# Designing a nanobody against a bacterial DUF4176 protein

The target is a bacterial DUF4176 domain-containing protein.

Target sequence: MKFLAIGSIVKLKKGEHLLMITSRLPLYNNEGNIGYFEYLACLYPEGFSEKESFFFNHDDIEEILFEGFESSQENDFQKHIEEVLPSIKYPRLTIL

Starting nanobody, numbered sequentially along the chain: EVQLLESGGGLVQPGGSLRLSCAASGRTSSIDIMAWFRQAPGKERELVSEINSGGKPKYADSVKGRFTISRDNSKNTLYLQMNSLKPEDTAVYYCNARVFTDSALIVYWGQGTLVTVSS

Structure prediction before any mutation:
């Protein structure tokens, strides 16, 4: 599965705001049940805030407005994710 | 859209008590879970207690029987009553709120309030 690069700007299916992707495969601890979402993001254009974070999966995205910088380093990172994802012991979380 | 402000931290002797407050403002009706986390120096932030919108609490094993979480919907305020305090309870305590929308989990944090348990 190809992930969006950091810096990608997206709009979620039911969202009113633009978001900028800041992390791939963030872990989230849901009442002791650790899982992952595919993305962590902040508000665009406001940027990173320690006070507010958005977690979602690729299927929650309605529109990709801008794709972040895709370099050989990004391609290597994507390959690393592909190698480790099958052995990840935590489930993927979903929005219910 | 949600802002959290903690208060009530301070210096207390072992065996003492403190009550923390977290005032929520903004779109507070959308909040699904509120919680207290704490972070001691050099340690990872850890869950202390949480309470869902129906008022059902959960506690970390280390605080069960000593701490009580509660929520006052009329004041949009979360409380943590801390009794029988120990030096191990020394930490910055953070208020946390979680909102599940149709397409995202949104996580909010306060600035934190310091609790020091020392003689």
């Amino acid at each position: 599965m190809k992930f969006l690069a950091i810096g990608s700007i997206v709009k979620l299916k039911k969202g009113e705001h633009l978001l900028m992707i800041t992390s791939r495969l963030p872990l989230y601890n849901n009442e002791g049940n650790i899982g992952y979402f595919e993305y962590l993001a902040c508000l665009y254009p406001e940027g990173f805030s320690e006070k507010e974070s958005f977690f979602f999966n690729h299927d929650d995205i309605e529109e990709i407005l801008f794709e972040g910088f895709e370099s050989s380093q990004e391609n290597d990172f994507q390959k690393h994710i592909e190698e480790v994802l099958p052995s990840i012991k935590y489930p993927r979380l979903t929005i219910l | 859209e949600v802002q959290l402000l903690e208060s009530g931290g301070g210096l207390v002797q072992p065996g003492g008590s403190l009550r923390l407050s977290c005032a929520a403002s903004g779109r507070t009706s959308s909040i699904d879970i509120m919680a207290w986390f704490r972070q001691a120096p050099g340690k990872e932030r850890e869950l202390v207690s949480e309470i869902n919108s129906g008022g059902k609490p959960k506690y970390a094993d280390s605080v069960k029987g000593r701490f009580t979480i509660s929520r006052d919907n009329s004041k949009n305020t979360l409380y943590l009553q801390m009794n029988s305090l120990k030096p191990e309870d020394t930490a910055v305590y953070y208020c946390n709120a979680r909102v599940f929308t149709d397409s995202a989990l949104i996580v909010y944090w306060g600035q934190g309030t310091l609790v020091t348990v020392s003689s």

Every structure and binding outcome here comes from a computer prediction, not a measurement.

## Mutant 1: E50H/D102W

E50H/D102W is expected to reduce affinity sharply. In the starting nanobody, Asp102 in CDR3 forms a salt bridge with target Lys14, while Glu50 in CDR2 sits near the like charge of target Glu31. Histidine might ease that repulsion, but tryptophan gives up the salt bridge and adds bulk. The mutant cannot be placed reliably on the target, and neither mutation can be singled out.

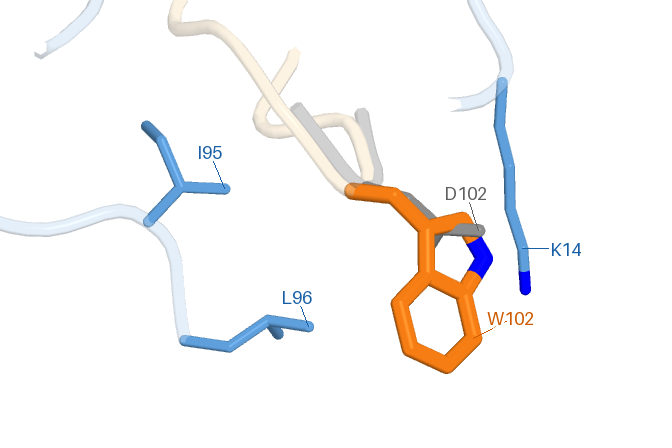
D102W near target Lys14, Ile95 and Leu96, with the old side chain gray, the new one orange and target residues blue. Each close-up shows one of several predicted models, with close polar atoms joined by dashes; only those that persist from model to model count as bonds in the text.

## Mutant 2: M34T/P57I

With M34T/P57I, the modelled interface improves. Neither position 34 in CDR1 nor position 57 in CDR2 touches the target consistently, before or after, so contacts do not explain the gain. An indirect effect on loop shape is possible. Both mutations are carried forward into the parent sequence.

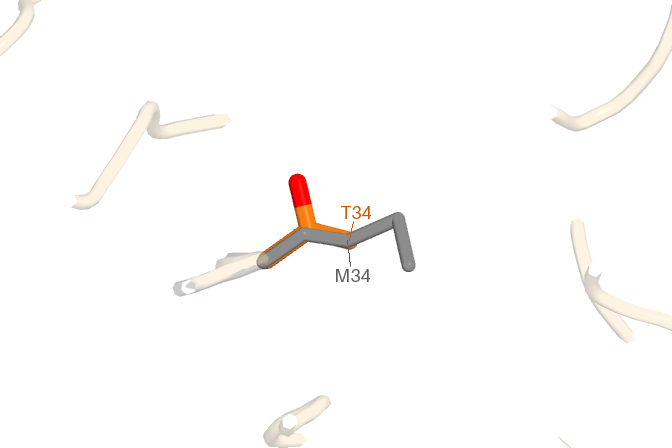
M34T, with no target residue close enough to be drawn.

## Mutant 3: R98Y/A104V

R98Y/A104V makes the modelled interface deteriorate badly, leaving no dependable binding pose. In the parent's CDR3, Arg98 hydrogen-bonds to and rests against target Tyr28, while Ala104 grazes target Leu12, Phe55, Phe56 and Ile95. Tyrosine may not reproduce arginine's interaction, and valine may crowd the hydrophobic patch, but the pair cannot separate these ideas.

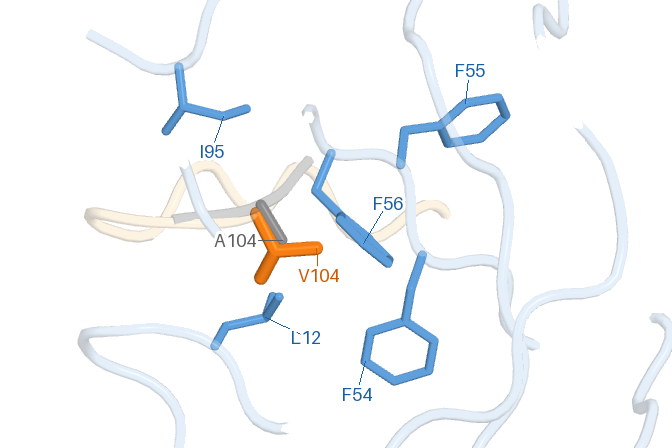
A104V among target Leu12, Phe54, Phe55, Phe56 and Ile95.

## Mutant 4: S103F/V107Y

The pair S103F/V107Y is expected to reduce affinity greatly. The parent's Ser103 lies against target Leu12 and hydrogen-bonds to the backbone of target Lys13. Its Val107 pairs backbone to backbone with target Ser53 and touches target Phe55. The mutant has no trustworthy placement, perhaps because aromatic rings are too large for one or both sites.

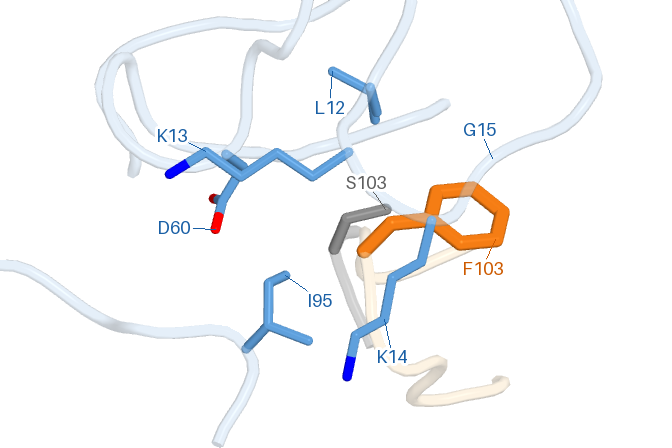
S103F beside target Leu12, Lys13, Lys14 and Asp60.

## Mutant 5: T34M/I106T

Under T34M/I106T, the modelled interface deteriorates severely and the binding pose becomes uncertain. Nanobody Ile106 normally leans on target Phe54, a hydrophobic contact that the smaller, more polar threonine would probably weaken. T34M restores the starting residue at a position without steady target contact, though it could also undo some of the earlier gain.

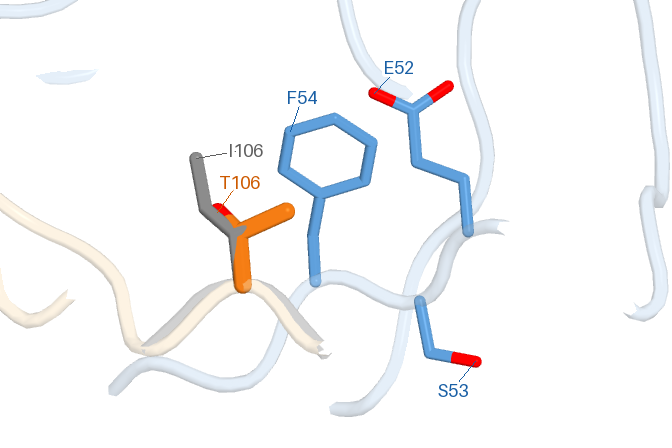
I106T next to target Glu52, Ser53 and Phe54.

## Mutant 6: A104S/Y108H

A104S/Y108H is expected to reduce affinity. Nanobody Ser104, like the alanine it replaces, only brushes the hydrophobic patch around target Phe55. Farther along CDR3, His108 still touches target Glu52 but lacks tyrosine's hydrogen bond to it. Either the smaller ring at 108 or a hydroxyl in greasy surroundings at 104 could be responsible.

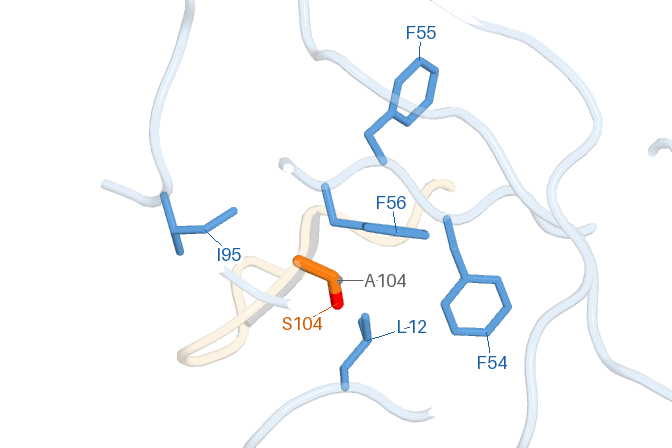
A104S facing target Leu12, Phe54, Phe55, Phe56 and Ile95.

## Mutant 7: R98Y

With R98Y alone, the modelled interface deteriorates sharply. No reliable pose remains once nanobody Arg98, with its hydrogen bond to target Tyr28, is replaced. A rigid ring seems a poor substitute for arginine's long, flexible, charged side chain. This mutation could account for mutant 3 by itself, although that does not show A104V to be harmless.

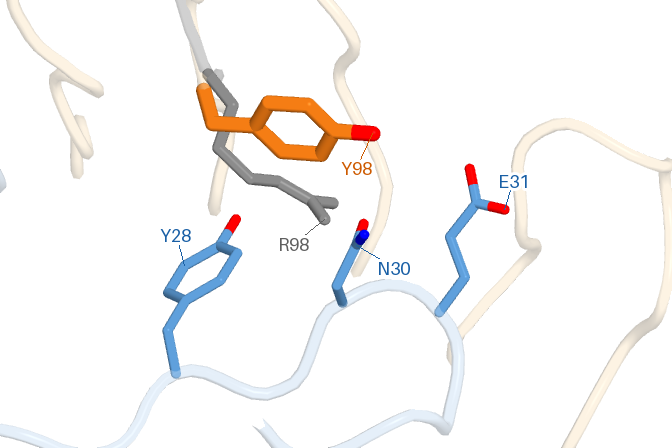
R98Y near target Tyr28, Asn30 and Glu31.

## Mutant 8: Y108S

Y108S is expected to reduce affinity. The parent's Tyr108 lies against target Glu52 and hydrogen-bonds to it, whereas serine scarcely reaches target Lys51 and Glu52. Nanobody Ile106 picks up contact with that glutamate, and nanobody Glu50 stops packing against target Glu31. Keeping a hydroxyl is apparently not enough without the ring's reach and surface.

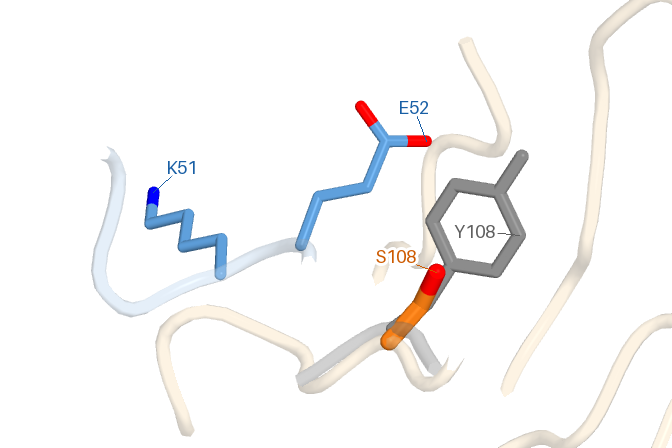
Y108S beside target Lys51 and Glu52.

## Mutant 9: F100W

F100W is expected to enhance affinity. Phe100 in CDR3 has no consistent target contact, but the larger tryptophan reaches target Phe37 and Ile95, both in loops. Covering these hydrophobic side chains plausibly explains the gain, even though nanobody Glu50 loses its packing against target Glu31. Trp100 joins the parent sequence.

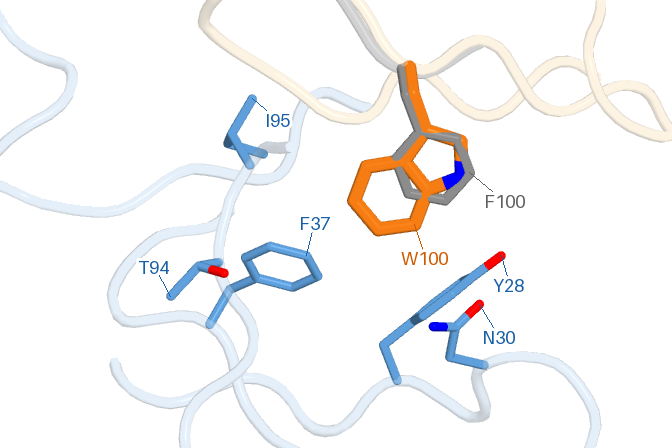
F100W with target Tyr28, Asn30, Phe37, Thr94 and Ile95.

## Mutant 10: K58R/D102Y

After K58R/D102Y, the modelled interface improves. In CDR2, Lys58 has a salt bridge to target Glu31 and a hydrogen bond to its backbone, while Arg58 simply rests against it. In CDR3, Tyr102 gives up aspartate's salt bridge to target Lys14 and lies against both Lys13 and Lys14 of that loop. Nanobody Asn52 also gains a hydrogen bond to target Glu31, and nanobody Arg98 gains packing against target Tyr28.

The lysines' long hydrocarbon stems may suit an aromatic ring, but the credit cannot be divided. Both mutations enter the parent sequence.

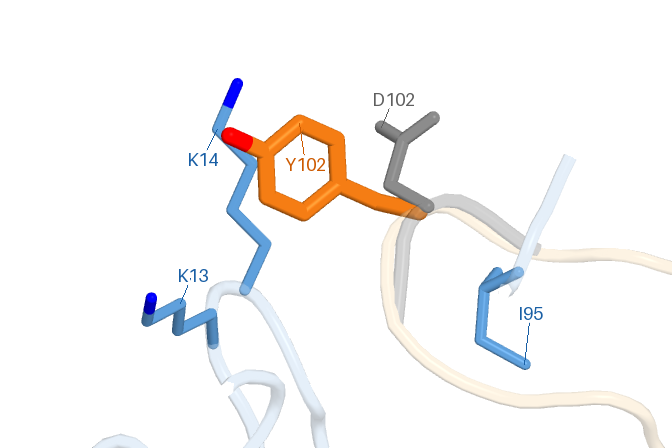
D102Y alongside target Lys13, Lys14 and Ile95.

## Mutant 11: L105Y

L105Y causes the modelled interface to deteriorate drastically, with no convincing pose. Nanobody Leu105 nestles among target Tyr28, Phe37 and Phe55, and its backbone hydrogen-bonds to that of Phe55. Tyrosine is longer, flatter and polar at the tip, so it probably fits this aromatic pocket poorly.

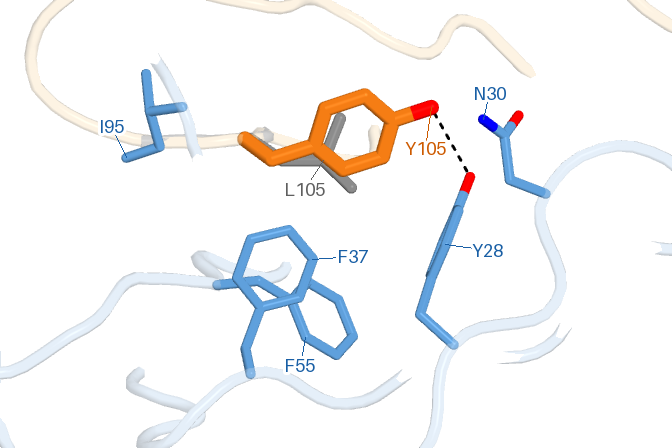
L105Y among target Tyr28, Asn30, Phe37, Phe55 and Ile95.

## Mutant 12: T101W/A104L

Together, T101W/A104L are expected to reduce affinity steeply. The parent's Thr101 only skims target Ile95, and its Ala104 lightly touches the neighboring hydrophobic patch. Enlarging both leaves the nanobody without a reliable placement. Light contact need not mean spare room, though either mutation could be the obstacle.

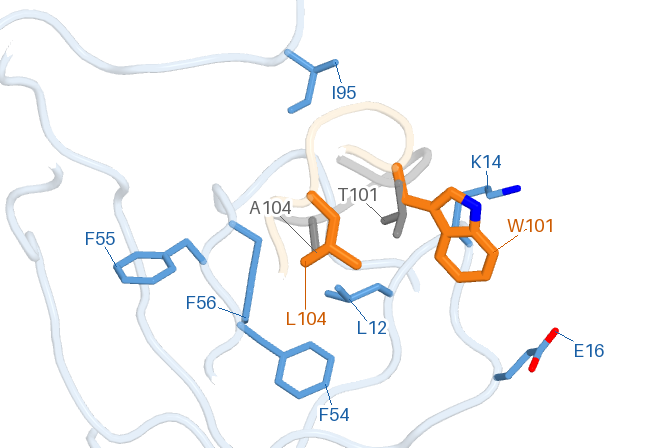
T101W and A104L near target Leu12, Lys14, Phe54, Phe55, Phe56 and Ile95.

## Mutant 13: R98N

With R98N, the modelled interface deteriorates greatly. Asparagine keeps a hydrogen bond to target Tyr28 but loses arginine's packing against it. Contacts with target Glu31 also shift: nanobody Ile33 lets go, nanobody Asn52 trades its hydrogen bond for packing, and the backbone of nanobody Ser53 bonds instead. A regained hydrogen bond from nanobody Tyr108 to target Glu52 does not compensate. Alongside R98Y, this suggests that arginine's shape or charge matters beyond hydrogen bonding.

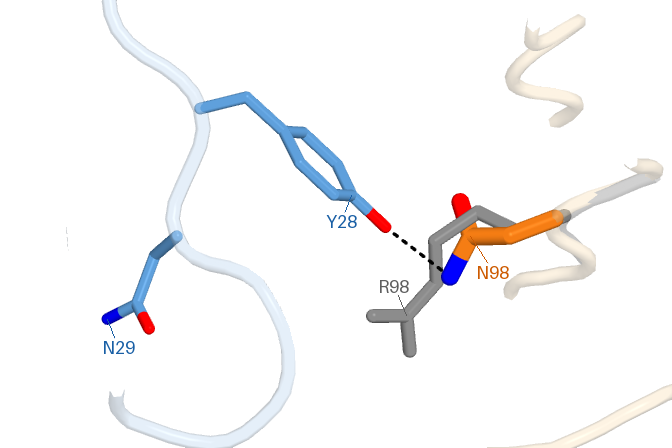
R98N next to target Tyr28 and Asn29.

## Mutant 14: S103V

S103V is expected to reduce affinity severely, and the complex can no longer be modelled with confidence. Nanobody Ser103 tucks against target Leu12 and Lys13 and hydrogen-bonds to the latter's backbone. Valine, like the phenylalanine in mutant 4, is larger and has no hydroxyl, so the site seems to need a small hydrogen-bonding residue.

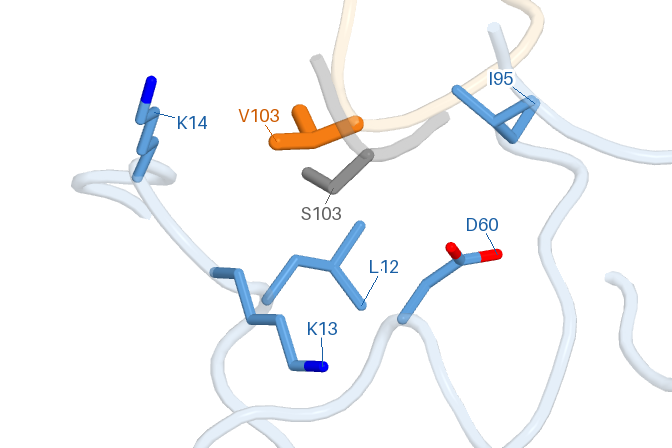
S103V beside target Leu12, Lys13, Lys14 and Asp60.

## Mutant 15: R58H/W100K

R58H/W100K makes the modelled interface deteriorate. Nanobody His58 loses arginine's contact with target Glu31, and nanobody Lys100 only grazes target Ile95, which tryptophan covers in the parent. Elsewhere in CDR3, Leu105 stops packing against target Phe55, although Tyr108 gains a hydrogen bond to target Glu52. Lost packing is a likely cause, with each mutation's share unknown.

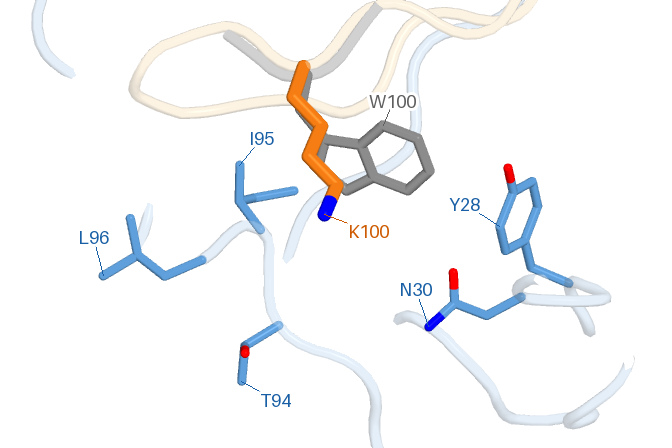
W100K near target Tyr28, Asn30, Thr94, Ile95 and Leu96.

## Mutant 16: R27G/Y108N

The combination R27G/Y108N is expected to reduce affinity sharply. Glycine removes the salt bridge between Arg27 in CDR1 and target Glu16. Nanobody Asn108 hydrogen-bonds to target Glu52 but loses tyrosine's packing, and target Glu31 exchanges contact with nanobody Ile33 for hydrogen bonds with nanobody Ser53. Both mutations remove an interaction, so either could contribute.

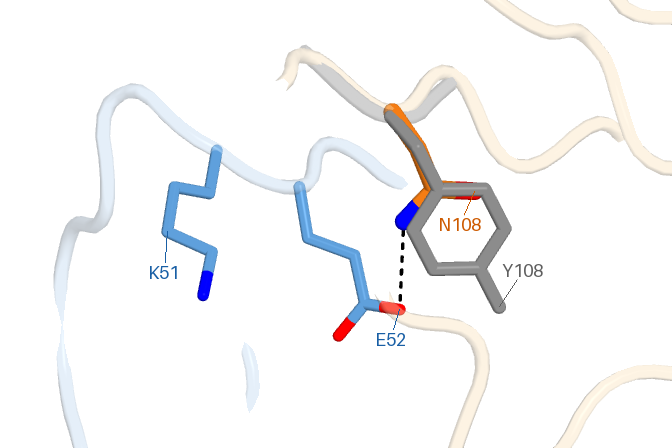
Y108N facing target Lys51 and Glu52.

## Mutant 17: Y108Q

With Y108Q, the modelled interface deteriorates badly. Glutamine replaces packing against target Glu52 with a hydrogen bond, and contacts around target Glu31 rearrange as in mutant 16. Nanobody Arg27 is intact here, so a change at 108 is sufficient for a large loss. Tyrosine's ring appears more valuable than a hydrogen bond, though local contacts do not explain why serine costs less in an earlier parent.

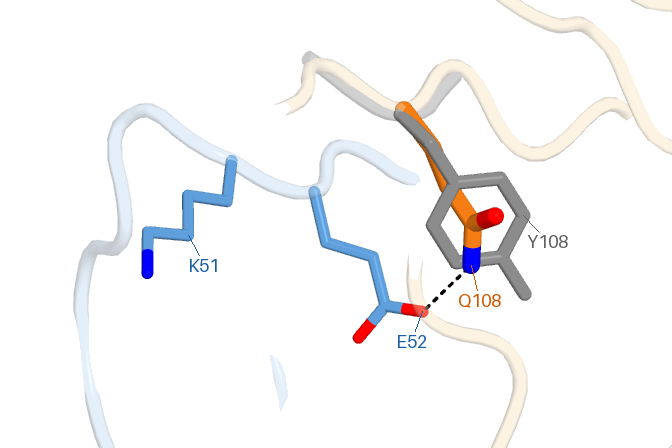
Y108Q next to target Lys51 and Glu52.

## Mutant 18: R58L/Y108D

R58L/Y108D is expected to reduce affinity greatly, and no dependable pose emerges. Leucine removes the positive side chain resting on target Glu31, while aspartate puts a negative charge where tyrosine meets target Glu52. Both plausibly suit these acidic neighbors poorly, but neither is tested alone.

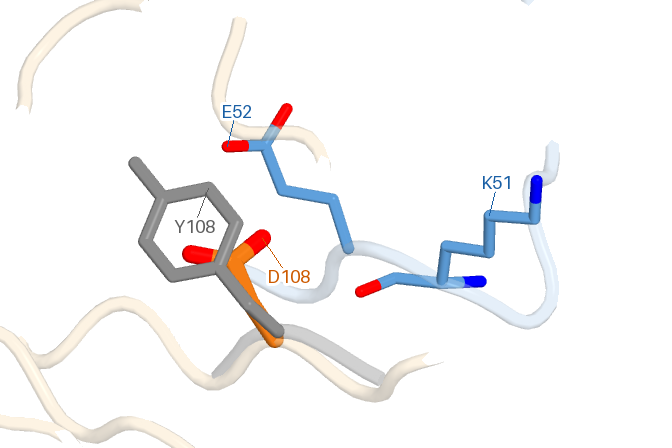
Y108D alongside target Lys51 and Glu52.

## Mutant 19: L105S

Under L105S, the modelled interface deteriorates severely and the nanobody's placement becomes uncertain. Serine is probably too small and polar to fill the space among target Tyr28, Phe37 and Phe55. Since the larger tyrosine also fares poorly, this pocket seems to select for both leucine's shape and its hydrophobicity.

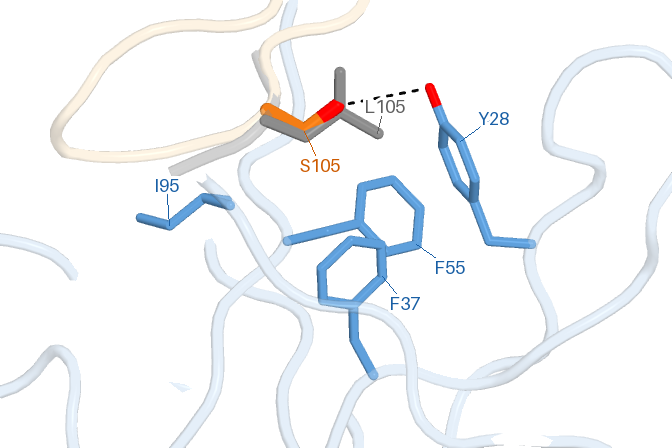
L105S among target Tyr28, Phe37, Phe55 and Ile95.

## What this target wants from a binder

The best design is mutant 10, carrying M34T/P57I/K58R/F100W/D102Y. Its interface is predicted with confidence, and together these mutations are expected to enhance affinity greatly over the starting nanobody.

Final sequence: EVQLLESGGGLVQPGGSLRLSCAASGRTSSIDITAWFRQAPGKERELVSEINSGGKIRYADSVKGRFTISRDNSKNTLYLQMNSLKPEDTAVYYCNARVWTYSALIVYWGQGTLVTVSS

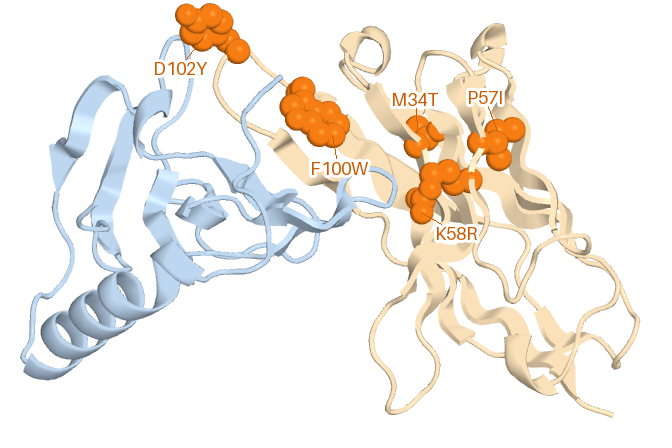
The whole final complex, with the target pale blue, the nanobody pale orange and side chains that differ from the start as orange spheres.

The predictions favor a CDR3 that runs along the target strand containing Ser53 and Phe55, held by backbone hydrogen bonds from nanobody Leu105, Val107 and framework Trp109. Along this stretch, they favor leucine at 105 for the aromatic pocket and tyrosine at 108 against target Glu52. The nanobody's hydrophobic Ile106 and Val107 and its small Ala104 also look worth keeping, although they are changed only in pairs.

Around that core, the models prefer arginine at 98 against target Tyr28, serine at 103 for the backbone of target Lys13, and tryptophan at 100 to reach target Ile95. Nanobody Tyr102, which lies on the target's lysines, is favored together with Arg58 in CDR2. Nanobody Thr34 and Ile57 help as a pair, for reasons the contacts do not reveal.

The predictions argue against adding bulk at nanobody position 103, replacing its Leu105 with a larger ring or a small polar residue, and trading packing at 98 or 108 for a hydrogen bond alone. They favor keeping the closely fitted CDR3 core and adding aromatic contact at its edges.